# Design review: a nanobody against a BPM/SPOP BACK domain

This site asks a binder to cover exposed hydrophobic side chains on several helices while also accommodating the charged residues and polar loop beside them. Burying the nonpolar surface is generally favorable, but any polar group that loses its water in the process needs a new partner. The target is a BPM/SPOP BACK domain-containing protein from the PACMAD clade of grasses, and the sequence used may be a single domain of it.

Target sequence: MERMKVICESILSKKLDVESVAGVLALADQHHCSQLKDACIEFIISSNRLDDVVDSQGYSQLKRTCPTVIVEALERSAKSRKI

Starting nanobody (VHH, 126 residues): EVQLLESGGGLVQAGDSLRLSCAASGRTDGIQLVGWFRQAPGKEREFVAAILWRIGDTYYADSVKGRFTISRDNAKNTVYLQMNSLKPEDTAIYYCAALARVRIPGTDEYTSDFYWGQGTQVTVSS

A model of the two together, with the target as the first chain:
Amino acid sequence: MERMKVICESILSKKLDVESVAGVLALADQHHCSQLKDACIEFIISSNRLDDVVDSQGYSQLKRTCPTVIVEALERSAKSRKI
Amino acid sequence: EVQLLESGGGLVQAGDSLRLSCAASGRTDGIQLVGWFRQAPGKEREFVAAILWRIGDTYYADSVKGRFTISRDNAKNTVYLQMNSLKPEDTAIYYCAALARVRIPGTDEYTSDFYWGQGTQVTVSS
């Protein structure tokens, strides 16, 4: 259990990218690594990358295993409305 | 910027159907995702349904799953919410929302931002 926390922290020390972020998000959600999950969501919504992430191979895994995280991303985006 | 215009709300009886429309205009080439939220009096705004603009994947809140269907018409830049088997608990103002790529003013850089329509009232009487 604590080993997964160490693994999540190791992933956080590495640069997220469009090709891997959906897979990392699914892993973070599965293992309750909330800090890594938040980082992945922020990467997707704040850096103009949603379409690119949807095109990645990791997206199909995310949709299959953790579809609720897409809803979470939508809700988070709704709270950051442009003034 | 993106502008969203909802229509199709009204007063109906429990068990009835309604179809809401959300027409997108302005800088629509940057739209990535369109969704519906709703807010009942005295409650927080809650997610209802969403569709990914390019690929058409759909997502639903548990409370509407099986009763509501989100769809899009690419030719009209319009998203629909078909609401079947309506219940009094579905009474709310329904807001269309979009996540879109927008140009940062005065730069060649882009950011993502979330745009809201003005809302359309749906009232379901028992």

All structures here are computed, and so is every verdict on whether a swap strengthens, weakens or maintains binding; none is measured. Residues are numbered sequentially along each chain, with no antibody numbering scheme. Each variant is made from, and compared with, the working design, meaning the best one so far.

## Y59M in CDR2

Y59M reduces predicted binding. The binder's Y59 hydrogen-bonds to the target's own Y59 and rests against target I70, whereas the methionine variant cannot be placed reliably on the target. Methionine is hydrophobic but has neither a ring nor a hydroxyl, and either loss could matter.

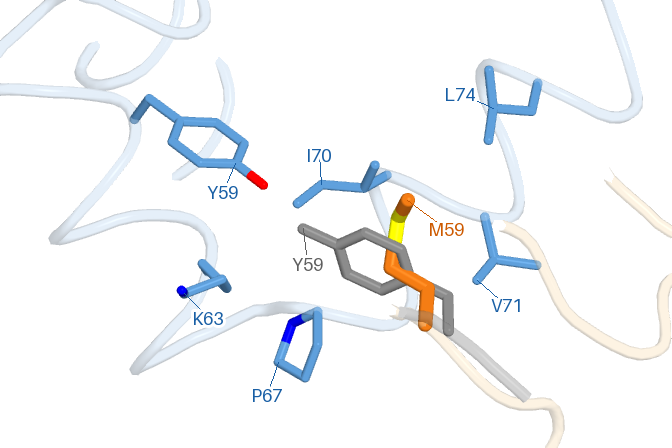
Y59M, with the old side chain in gray, the new one in orange, and target residues including Y59, P67, I70 and V71 in blue. Here and below, any dashes link polar atoms that lie close in one sampled model; only those that persist from model to model count as bonds in the text.

## R54E in CDR2

With R54E, predicted binding is sharply reduced. The arginine forms salt bridges with target D51 and D55 and a hydrogen bond to the D51 backbone. No dependable complex emerges with glutamate, probably because it brings a negative charge to an already acidic patch.

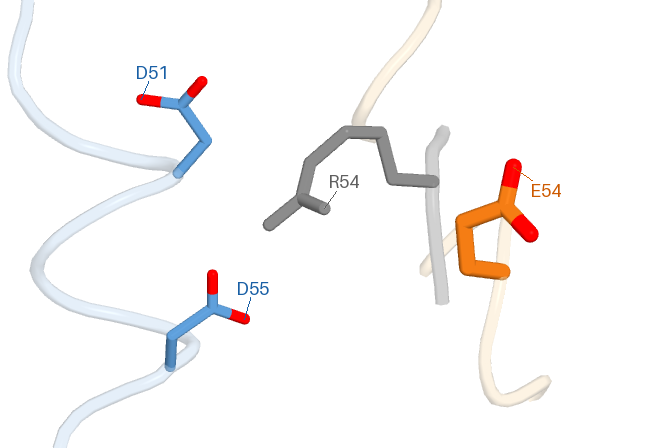
R54E beside target D51 and D55.

## Y110I in CDR3

Y110I greatly improves predicted binding and enters the working design. The tyrosine only grazes target N48, while isoleucine packs against it. Elsewhere, the binder's framework R45 gains hydrogen bonds to the backbone of target A78 and R81, and binder Y59 reaches target L74. These scattered gains suggest that the smaller side chain lets the whole nanobody seat more closely.

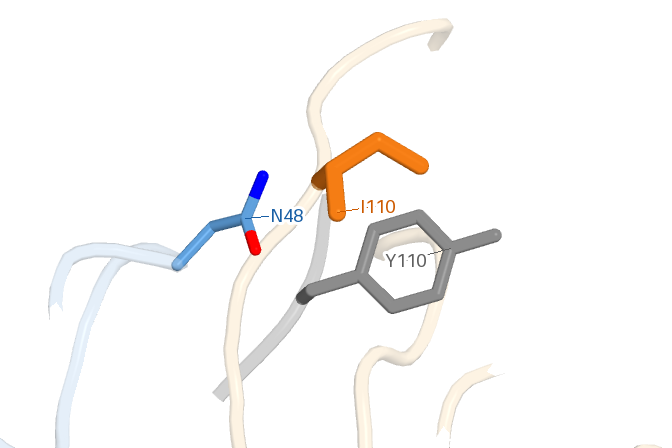
Y110I beside target N48.

## S112N in CDR3

Predicted binding is reduced by S112N. Serine lies against target S46 and hydrogen-bonds to the backbone of target N48; asparagine bonds to the backbone of target S47 instead. Binder L33, Y59 and R101 also lose contacts with target L50, V71 and N48, respectively. The longer side chain may nudge the binder out of register with the target loop.

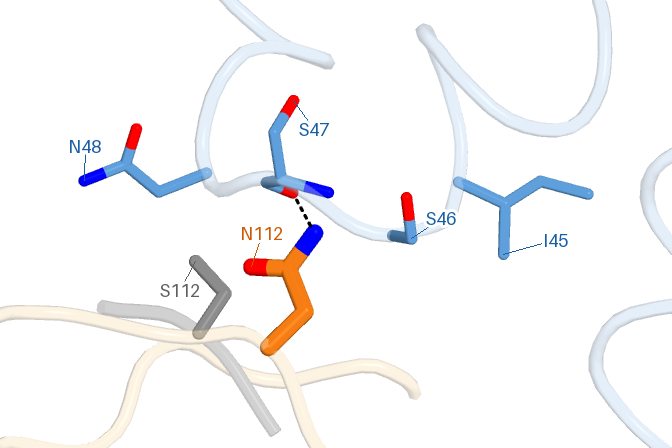
S112N with target I45, S46, S47 and N48.

## L99I in CDR3

The conservative swap L99I reduces predicted binding. Both isomers contact target I45 and L50, so their direct partners do not explain the difference. Binder L52 gains contact with target V54 while binder L33 loses target L50, which hints that branching nearer the backbone disturbs the surrounding fit.

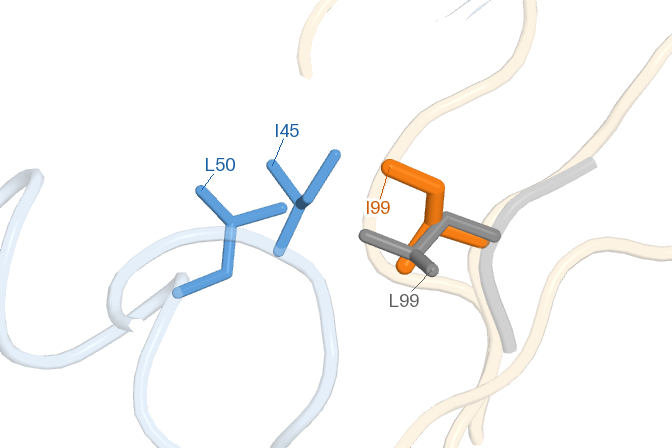
L99I with target I45 and L50.

## F114D in CDR3

F114D leaves predicted binding much reduced. The phenylalanine ring lies against target I45 and R81, but aspartate makes only glancing contact with target R81 and K82, and binder R45 loses its contact with target I83. Although the nearby side chains are basic, no salt bridge forms, so the swap appears to give up nonpolar packing for little return.

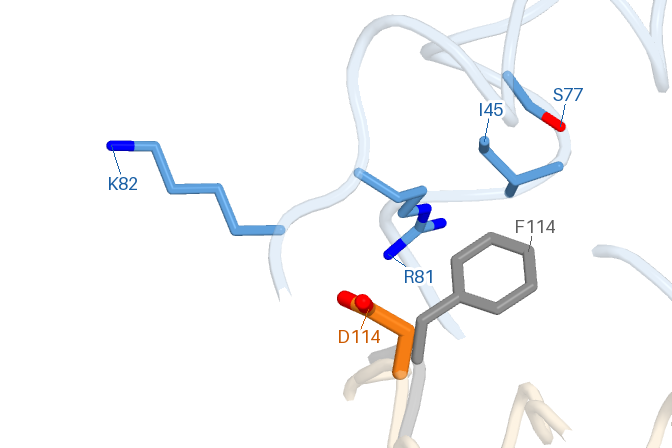
F114D among target I45, S77, R81 and K82.

## S112M in CDR3

Predicted binding is greatly reduced with S112M. Serine fits against target S46 and the N48 backbone, while the methionine variant has no well-defined docking position. Taken with S112N, this suggests that the space beside the target loop suits a small hydrogen-bonding residue.

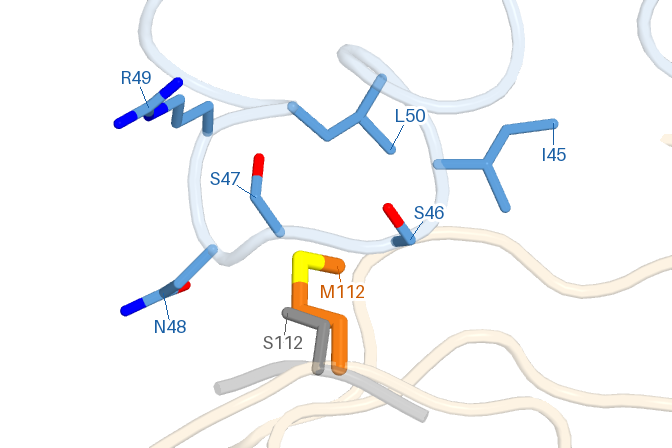
S112M beside the target segment from I45 to L50.

## R101S in CDR3

R101S improves predicted binding and is carried forward with Y110I. Serine keeps the arginine's packing and hydrogen bonding with target N48. Target D51 loses its salt bridges to both R101 and R54 of the binder, but binder Q32 now contacts target N48 and hydrogen-bonds to the backbone of target L50 and D51. Removing the long arginine plausibly makes room for Q32, whose bonds may be worth more here than the ion pairs.

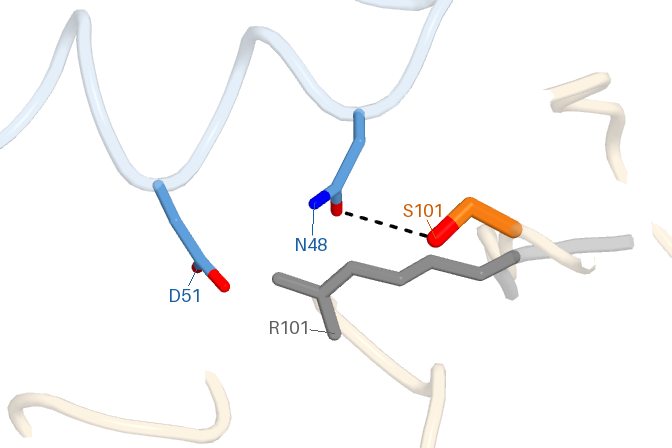
R101S with target N48 and D51.

## F114W in CDR3

Predicted binding is essentially unchanged by F114W, and the working design keeps phenylalanine. Where F114 sits against target S77 and R81, tryptophan only brushes target I45, S77 and A78. The salt bridge from binder D113 to target R81 also disappears. The contacts do not show why these losses cost so little.

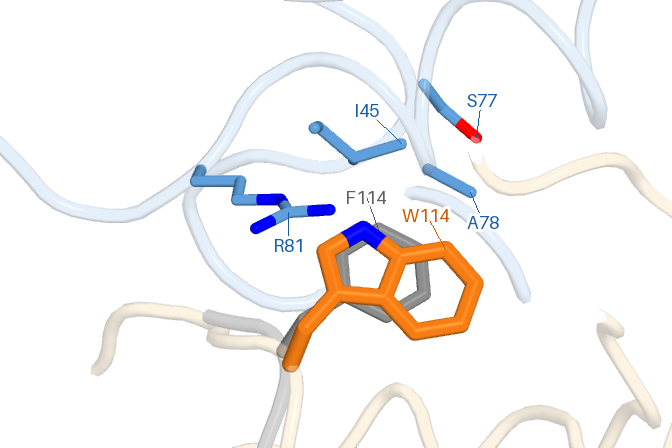
F114W among target I45, S77, A78 and R81.

## L52T in CDR2

L52T strongly reduces predicted binding. Leucine leans on the target's Y59, and with threonine the model finds no trustworthy arrangement of the two proteins. A shorter, more polar side chain probably covers this hydrophobic part of the target poorly.

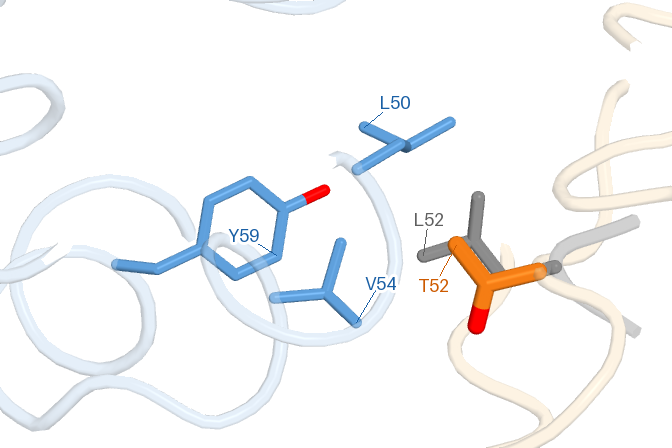
L52T near target L50, V54 and Y59.

## S101D in CDR3

With S101D, predicted binding is severely reduced. Serine touches and hydrogen-bonds to target N48, but the aspartate variant's placement is too uncertain to assign contacts. Since the earlier arginine here reached target D51, repulsion from that residue is a plausible cause, as is the cost of partly burying a charge.

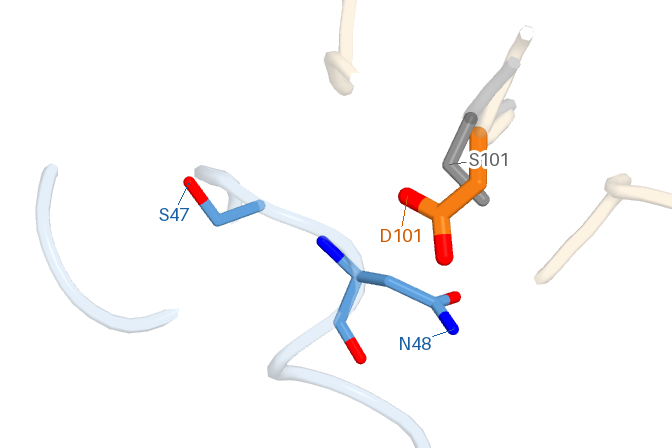
S101D laid onto the working design's pose, with target S47 and N48.

## L33Y in CDR1

Predicted binding is improved by L33Y, which joins R101S+Y110I in the working design. Leucine contacts target L50, whereas tyrosine lies against target L74 and hydrogen-bonds to its backbone and to target S77. Binder Y59, L99 and F114 gain contacts with target P67, S77 and A78, respectively.

In exchange, binder R45 loses its bonds to the target backbone, and binder Q32 stops packing against target D51. A ring that covers nonpolar surface while anchoring its hydroxyl on the helix seems to outweigh those losses.

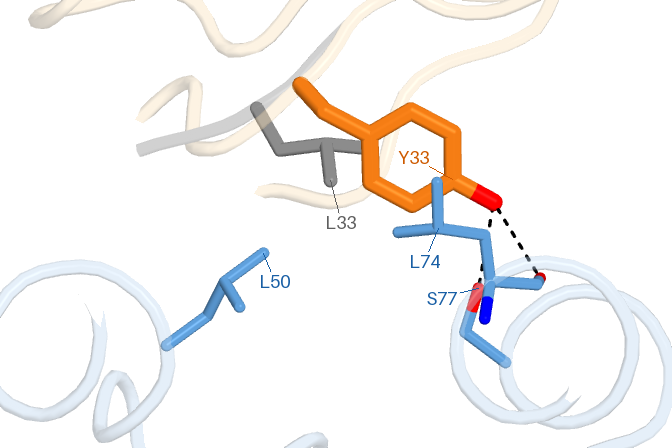
L33Y with target L50, L74 and S77.

## F114W in CDR3, revisited

This time F114W reduces predicted binding. Tryptophan keeps phenylalanine's contacts with target S77 and A78, adding target R81 and a hydrogen bond to the S77 backbone. However, binder Y33 loses its bond to S77 while picking up target L50, and binder F47 and Y59 lose target L74 and P67, respectively. The larger ring appears to gain at its neighbors' expense, and a swap that is neutral with binder L33 becomes costly with Y33.

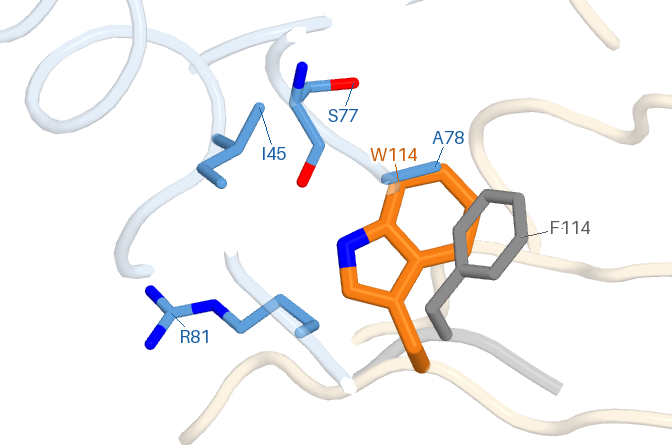
F114W shown with target I45, S77, A78 and R81.

## Y59K in CDR2

Y59K reduces predicted binding by a wide margin. By now the binder's tyrosine spans target P67, I70, V71 and L74 and still hydrogen-bonds to target Y59. The lysine variant yields no reliable bound structure. As with methionine, a flexible chain seems a poor substitute for the ring, and lysine also brings charge to a nonpolar patch.

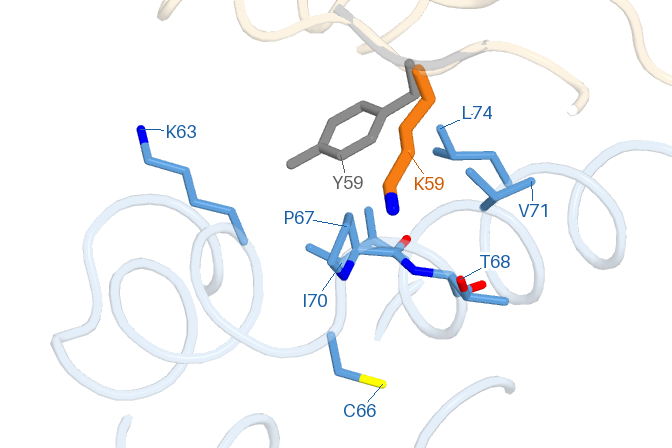
Y59K laid onto the working design's pose, with target residues including K63, P67, I70, V71 and L74.

## I55L in CDR2

Predicted binding is reduced with I55L. Isoleucine touches target V54 and Y59, while leucine keeps only V54. Binder R54 and S112 lose hydrogen bonds to the backbone of target D51 and N48, respectively, and binder Y59 loses target P67. New contacts with target S47 and R81 apparently do not compensate, so side-chain shape seems to matter even at equal size.

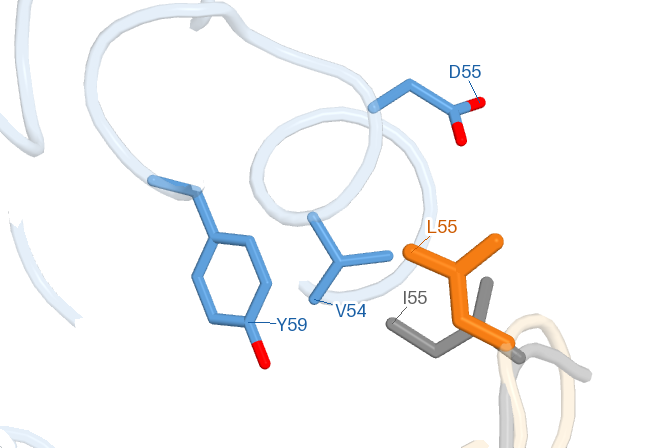
I55L with target V54, D55 and Y59.

## Q32E in CDR1

Q32E greatly reduces predicted binding. Glutamine nestles against target N48 and L50 and hydrogen-bonds to the L50 and D51 backbone; with glutamate, the binding mode is unresolved. The two have nearly the same shape, so the likely causes are the loss of the amide's hydrogen-bond donor and a new negative charge near target D51.

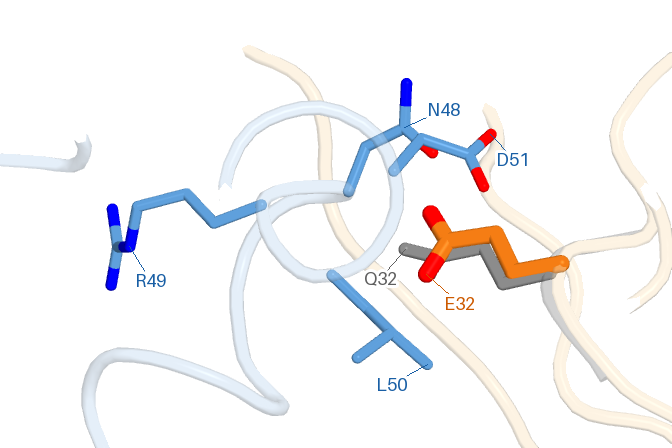
Q32E laid onto the working design's pose, with target N48, R49, L50 and D51.

## L99N in CDR3

Predicted binding is heavily reduced by L99N. Leucine rests on target S77, but asparagine holds no stable contact with the target. Binder F47, Y59 and S112 also lose contacts with target L74, P67 and N48, respectively. Together with L99I, this suggests that both the shape and the nonpolar character of leucine support the surrounding interface.

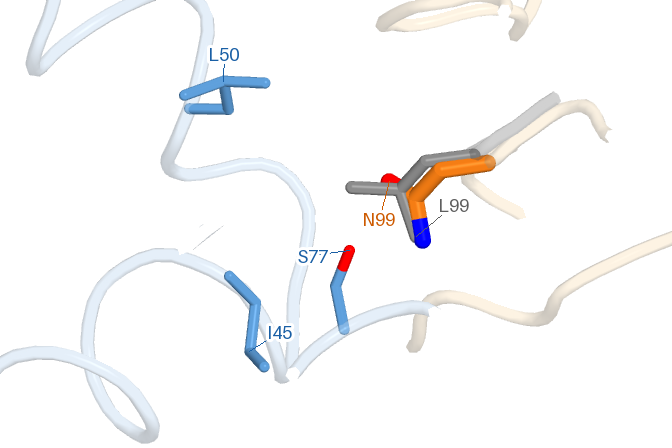
L99N near target I45, L50 and S77.

## I55Y in CDR2

I55Y reduces predicted binding. Tyrosine keeps target V54 and adds packing and a hydrogen bond with target D55, but gives up target Y59. Despite new packing by binder L52, R54 and D57, binder R54 loses its bond to the target D51 backbone and binder Y59 loses target P67. I55L shows these same losses, which suggests that isoleucine helps hold CDR2 in position.

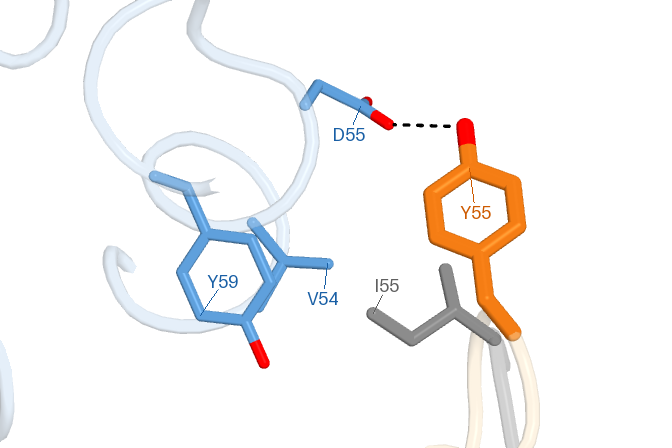
I55Y with target V54, D55 and Y59.

## Y33G in CDR1

With Y33G, predicted binding is sharply reduced. Glycine replaces none of the tyrosine's interactions with target L74 and S77, and the nanobody shifts on the target. Binder Y59, L99 and S112 lose contacts with target P67, S77 and S47, respectively. The order of tyrosine, leucine and glycine suggests that this position needs bulk and benefits further from a polar tip.

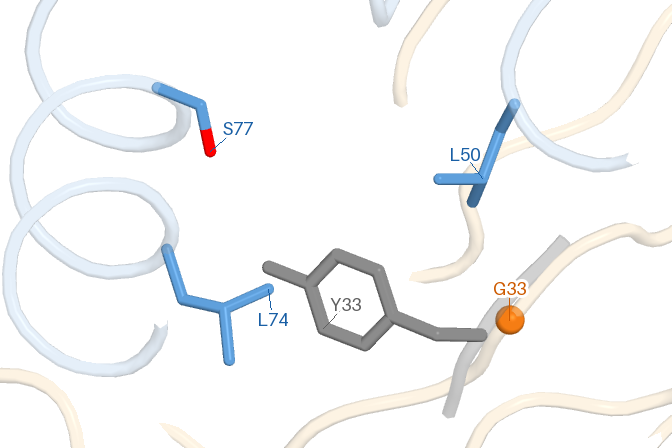
Y33G with target L50, L74 and S77.

## The resulting design

The best design is L33Y+R101S+Y110I, whose predicted binding is greatly improved over the start and whose interface is modelled with confidence.

Final sequence: EVQLLESGGGLVQAGDSLRLSCAASGRTDGIQYVGWFRQAPGKEREFVAAILWRIGDTYYADSVKGRFTISRDNAKNTVYLQMNSLKPEDTAIYYCAALASVRIPGTDEITSDFYWGQGTQVTVSS

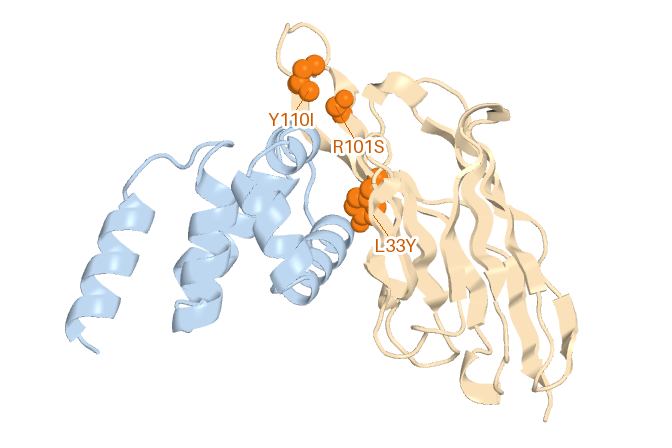
The whole complex, with the target in pale blue, the binder in pale orange and the L33Y+R101S+Y110I side chains as orange spheres.

## What this target wants from a binder

Along the target's helical surface from P67 to A78, the predictions favor aromatic and nonpolar side chains. Binder Y33 and Y59 combine ring packing with hydrogen bonds, while L99 and F114 cover the area around target S77. Framework F37, F47 and W116 also contact this surface, though no variant tests them. Near target V54 and Y59, the preferred binder residues are I55 and L52, although L52 has no direct contact in the final model.

At the target's S46 to R49 loop and the adjoining helix, the predictions favor neutral binder residues: an amide at 32 and serine at 112 to bond with the backbone, and a small serine at 101. Isoleucine is preferred to tyrosine at 110, perhaps indirectly, since it too is absent from the final contacts. The salt bridges that remain pair binder R54 with target D55 and the untested binder D57 with target K63.

The predictions argue against acidic residues at binder positions 32, 54, 101 and 114, larger ones at 112, short polar ones at 52 and 99, and loss of the ring at 33 or 59. Even exchanging leucine and isoleucine is costly at 55 and 99. An added hydrogen bond is best judged by what happens across the whole interface, because a local gain can displace contacts that matter more.